Q: The target is a DUF3291 domain-containing protein from Streptomyces: MPTLPWLPGADRSAAAPAGATGPPLVMASRLELRSLWSVPRFLLLSLVVLRQVRRSPGLIGTSLRAEPLKRTFWTLSAWRDQEALNTFDRTDPHARHVRRLGPGMRGSAFVFWSTERDQLPVTWDEARQRLDEQVNKETQGT

The starting nanobody, numbered sequentially, is: EVQLVESGGGVVQPGGSLRLSCVASRIVSRFSPRAWYRQTPGNQRDWLATIDFFGNAKYADSVKGRFTVSRDNAKNTVYLQMNSLRPEDTALYYCRDNGGKYWGQGTLVTVSS

A: The structures are models, so every effect on binding is a prediction rather than a measurement.

Q: After R30E+F54I+K101Q, does the nanobody bind more or less avidly?

A: Apparently neither; predicted binding looks unchanged. The pose shifts, and CDR1 position 30 swaps a salt bridge with the target's Asp89 for one with Arg99. In CDR2, Ile54 keeps the target's Gly102 and Met105 but loses Leu31 and Ser108. In CDR3, Gln101 removes a positive charge near the target's Lys137. Gains and losses may cancel, and the starting design remains the parent.

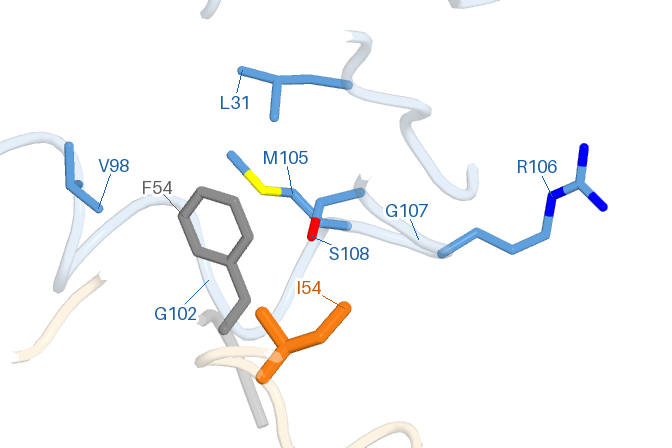
F54I near target Leu31, Gly102 and Met105, with the old side chain gray, the new one orange and target residues blue. The close-ups each come from a single predicted structure, whose polar contacts are dashed; the text counts only contacts that most of the models share.

Q: What is the impact of S29N+F54M+G100P on binding strength?

A: Predicted strength falls sharply, and the candidate has no reliable placement on the target. In the parent, Ser29 rests against the target's Phe112, Phe54 covers the patch around Met105, and CDR3's Gly100 only grazes Phe112. Proline could restrict that loop, but no single change can be blamed.

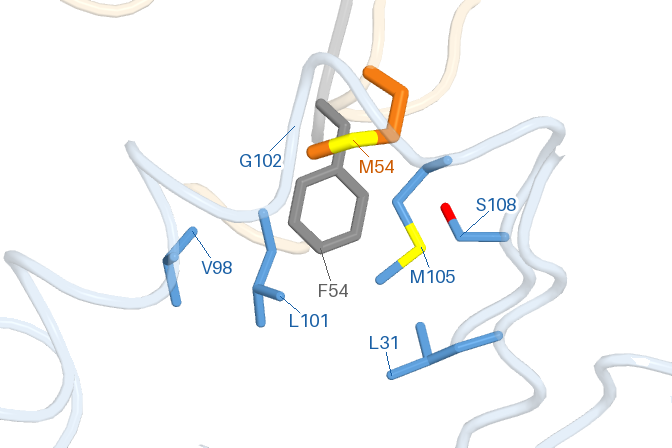
F54M with target Leu31, Val98 and Met105.

Q: Should N98Y be considered a gain-of-binding variant?

A: No, it is predicted to be neutral. This CDR3 residue still lies against the target's Glu138 but loses its backbone hydrogen bond to Gln134. The ring seems tolerated, and the parent stays.

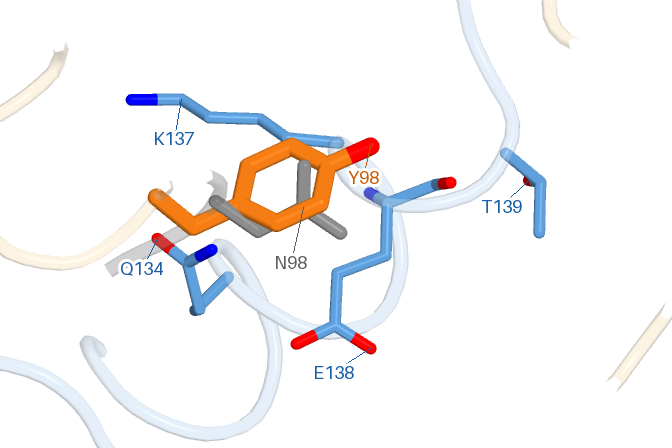
N98Y with target Gln134, Lys137 and Glu138.

Q: Does F54T+G99A make binding tighter or weaker?

A: Weaker, the models suggest, and the binding geometry is uncertain. Small, polar threonine may cover the Met105 patch poorly. Alternatively, alanine may disturb CDR3, where Gly99 brushes the target's Phe110 and Phe112.

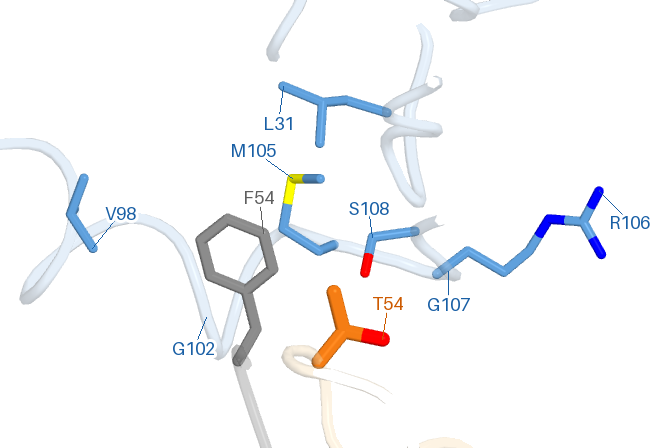
F54T with target Leu31, Gly102 and Met105.

Q: How does D52E affect binding strength?

A: Predicted strength increases. In CDR2, Asp52 hydrogen-bonds to both the backbone and side chain of the target's Ser108, while Glu52 keeps only the side-chain bond. The pose shifts, bringing the binder's Val28 and Phe31 onto the target's Phe112 as other CDR1 contacts go. The longer acid may allow better overall seating, since the local bonds don't explain the gain. This becomes the parent.

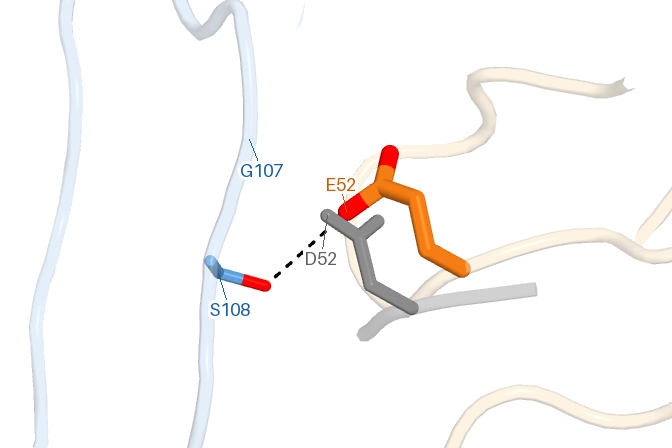
D52E with target Gly107 and Ser108.

Q: Does F31M+K101S count as a gain of binding?

A: Yes, a predicted gain. In CDR1, Met31 keeps the ring's contacts with the target's Asp89, Phe110 and Phe112 and adds Met27 and Leu85 as the pose moves again. A flexible, nonpolar chain plausibly suits this mostly hydrophobic surface. Ser101 makes no lasting contact, but it replaces a lysine lying against the target's Lys137, perhaps easing repulsion. Either could be responsible, and both pass into the new parent.

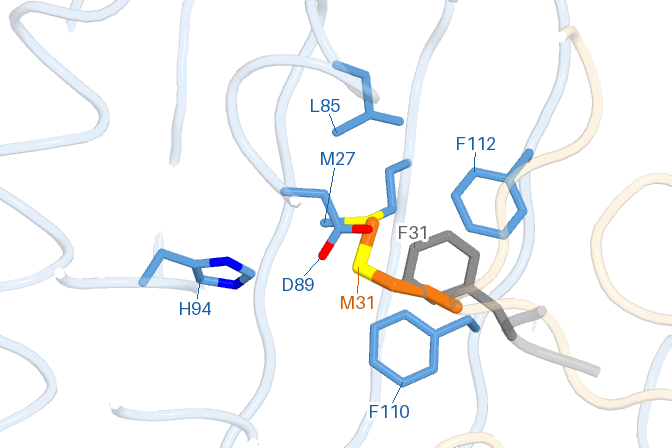
F31M with target Met27, Leu85, Phe110 and Phe112.

Q: With N56F, is binding more or less avid?

A: Less avid, by prediction. Asn56 in CDR2 hydrogen-bonds to the target's Arg34 and the backbone of Met105 and Arg106. Phenylalanine leans on the latter two but cannot make those bonds, which probably explains the loss.

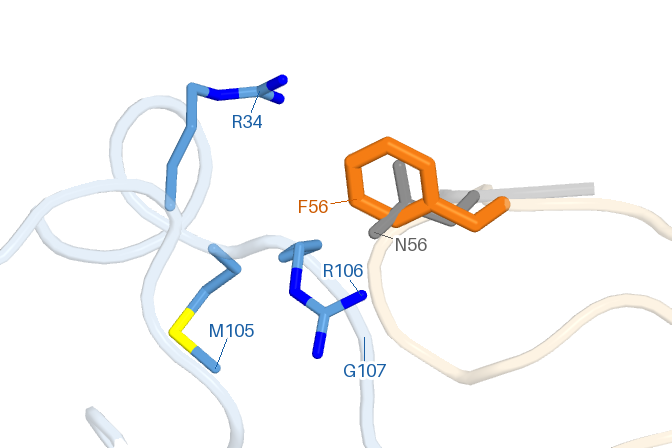
N56F with target Arg34, Met105 and Arg106.

Q: What does R26Y+S29F do to binding strength?

A: It decreases in the models. In CDR1, Tyr26 gives up a salt bridge with the target's Glu83 for a hydrogen bond to Thr87 and contact with Asn86 and Arg90. Phe29 spreads from the target's Phe112 onto Met27, Leu85, Asp89 and Phe110, while the binder's Met31 loses Met27 and Leu85. The ring may simply displace its neighbour.

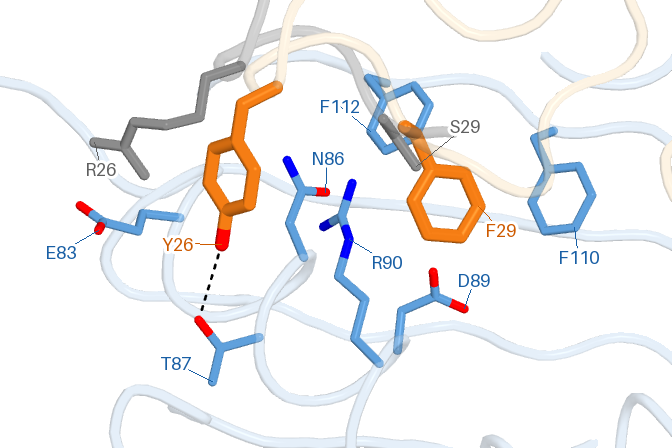
R26Y+S29F with target Glu83, Asn86, Phe110 and Phe112.

Q: Is R26Y alone a gain-of-binding variant?

A: No, it is expected to lose binding. The backbone bond to the target's Asn86 survives, but the Glu83 salt bridge goes. Laying a ring against Asn86 and Arg90 apparently cannot replace that charge pair.

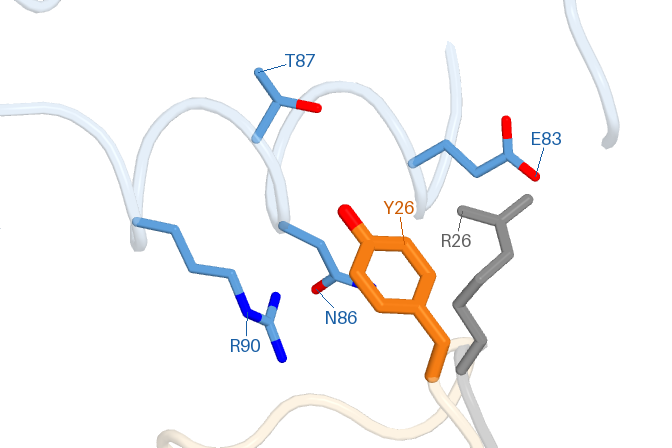
R26Y with target Glu83, Asn86 and Arg90.

Q: After S29F+R30M, does the nanobody hold more or less tightly?

A: Much less tightly, the prediction says. Phe29 again takes the target's Met27 and Leu85 from the binder's Met31. Met30 still touches the target's Asp89 but, being uncharged, cannot keep arginine's salt bridge. The binder's Arg26 also loses its backbone bond to Asn86.

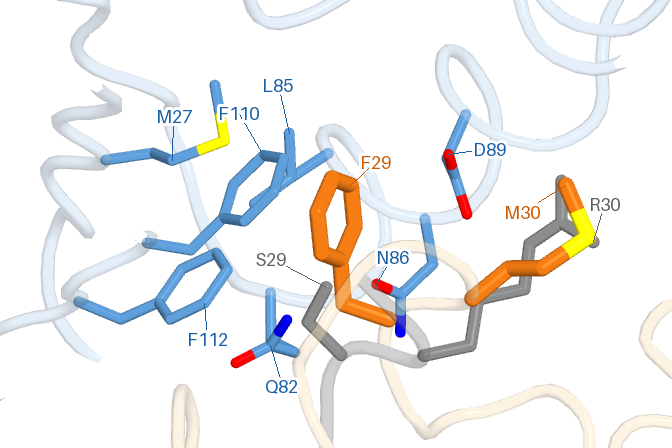
S29F+R30M with target Met27, Leu85, Asp89 and Phe112.

Q: What is the impact of R26Y+S29F+R30M?

A: Computed binding strength drops steeply. CDR1 loses its salt bridges to both Glu83 and Asp89 on the target. Phe29 lies across the hydrophobic patch, and the binder's Met31 leaves Leu85. Extra nonpolar contact seems a poor exchange for the paired charges.

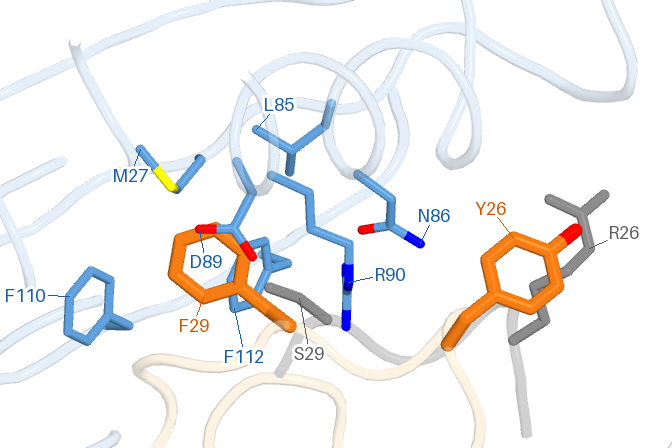
R26Y+S29F from this candidate, with target Asn86, Asp89, Arg90 and Phe112.

Q: Does S29F gain binding on its own?

A: No, a loss is predicted. The ring touches far more of the target than serine does, but Met31 again surrenders the target's Met27 and Leu85. In this parent, the two binder side chains appear to compete for one site. The drop is smaller than with R30M added, suggesting that Arg30 helps here.

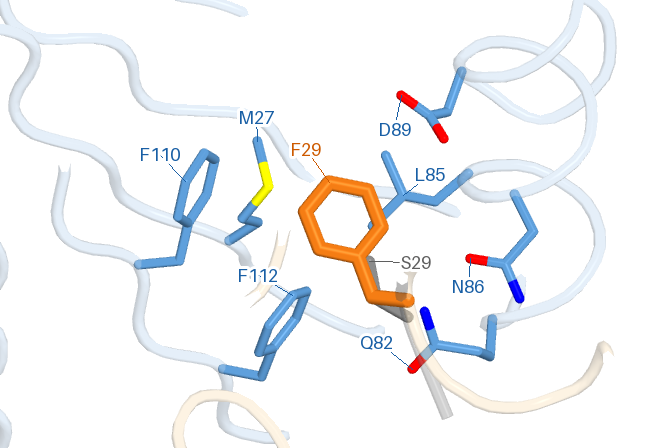
S29F with target Met27, Leu85, Phe110 and Phe112.

Q: Is binding more or less avid after N98Y+S101D?

A: Neither, it seems; the prediction is about level. Tyr98 lies along the target's Gln134, Lys137 and Glu138 but lacks asparagine's backbone bond to Gln134. Asp101, like serine, finds no stable partner, despite the target's Lys137 in this region. The parent is retained.

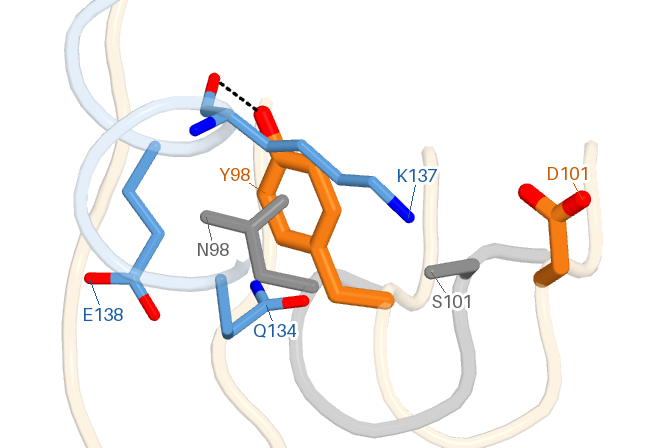
N98Y+S101D with target Gln134, Lys137 and Glu138.

Q: How does binding strength respond to S29F+S101D?

A: It is predicted to decrease. Phe29 once more occupies the target's Met27 and Leu85 at Met31's expense, and Asp101 stays unengaged. The result resembles S29F alone, so the acid seems to add little.

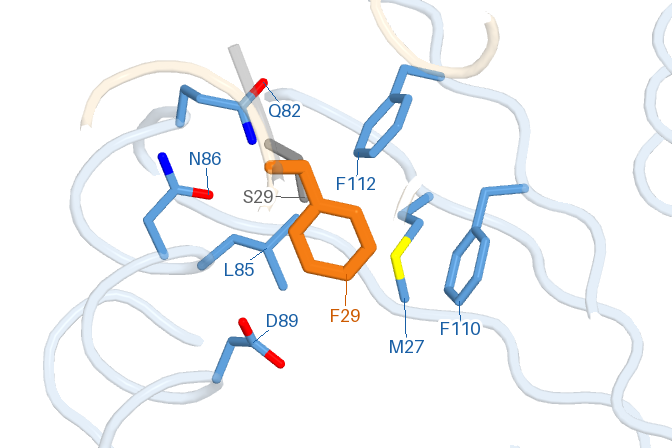
S29F from this candidate, with target Met27, Leu85 and Phe112.

Q: Should N56S be considered a gain-of-binding variant?

A: No, the predicted loss is large. Serine only skims the target's Arg106, and the hydrogen bonds to Arg34 and the Met105 and Arg106 backbone disappear. Taken with N56F, this suggests the site needs both the reach and the polar groups of asparagine.

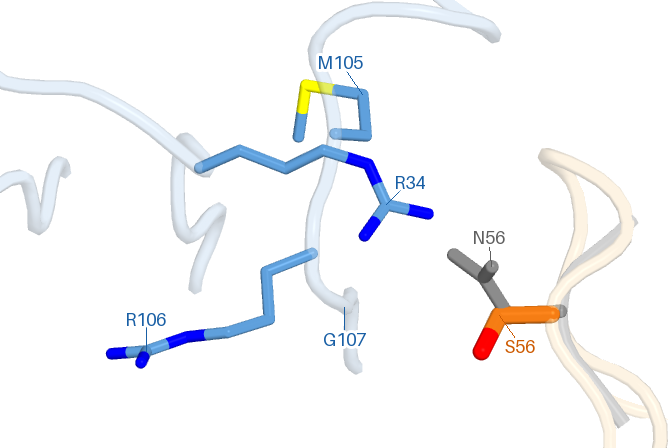
N56S with target Arg34, Met105 and Arg106.

Q: After S29F+P33T+N98Y, does the nanobody bind more or less avidly?

A: More avidly, according to the models. In CDR1, Pro33 rests on the target's Phe110, whereas Thr33 hydrogen-bonds to Glu138. Tyr98 keeps the backbone bond to the target's Gln134 and lies against Lys137 and Glu138. Phe29 now sits on the target's Leu25, Gln82, Leu85 and Phe112, so the binder's Met31 keeps Met27, though it loses Leu85. Replacing proline may let the loop accommodate the ring, but P33T is never tried alone, so the gain belongs to the combination. All three changes are kept.

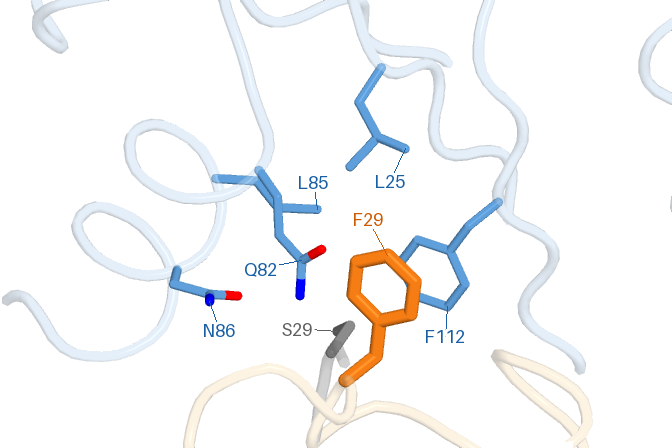
S29F from this candidate, with target Leu25, Gln82, Leu85 and Phe112.

Q: Which design is best overall?

A: That last candidate, S29F+F31M+P33T+D52E+N98Y+K101S relative to the start. It is predicted to bind far better than the starting nanobody, with a confidently modelled interface.

Its sequence is: EVQLVESGGGVVQPGGSLRLSCVASRIVFRMSTRAWYRQTPGNQRDWLATIEFFGNAKYADSVKGRFTVSRDNAKNTVYLQMNSLRPEDTALYYCRDYGGSYWGQGTLVTVSS

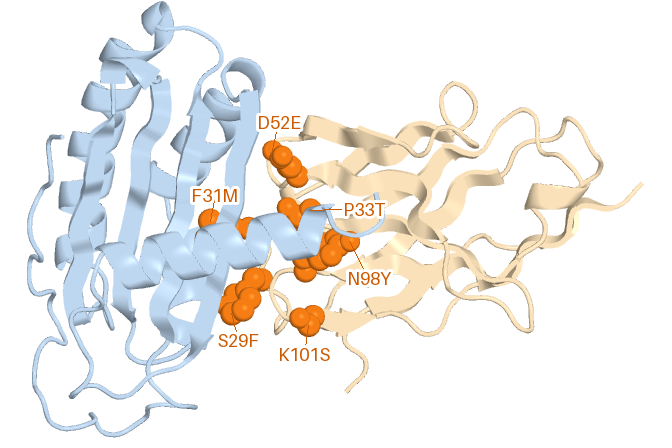
The final complex, with the target pale blue, the binder pale orange and side chains that differ from the start as orange spheres.

Q: What does this target want from a binder?

A: The predictions favor nonpolar coverage of its strand surface, with specific polar contacts around it. In CDR1, Met31 covers the target's Met27 and Phe110, while Arg26 and Arg30 pair with the helical Glu83 and Asp89. Phe29 is favored only alongside Thr33 and Tyr98, which both engage the target's Glu138.

In CDR2, the models favor Glu52 bonding to the target's Ser108, and Asn56 bonding to Arg34 and the nearby backbone. Phe53 and Phe54 cover the target's Val98 and Phe110, with Phe54 also reaching Met105, although isoleucine at 54 is tolerated in one combination. In CDR3, Ser101 ends up hydrogen-bonded to the target's Lys137, and aspartate there brings no evident benefit.

The predictions argue against removing Asn56's hydrogen bonds, trading the CDR1 arginines for uncharged bulk, or adding a ring that merely takes over its neighbour's contacts.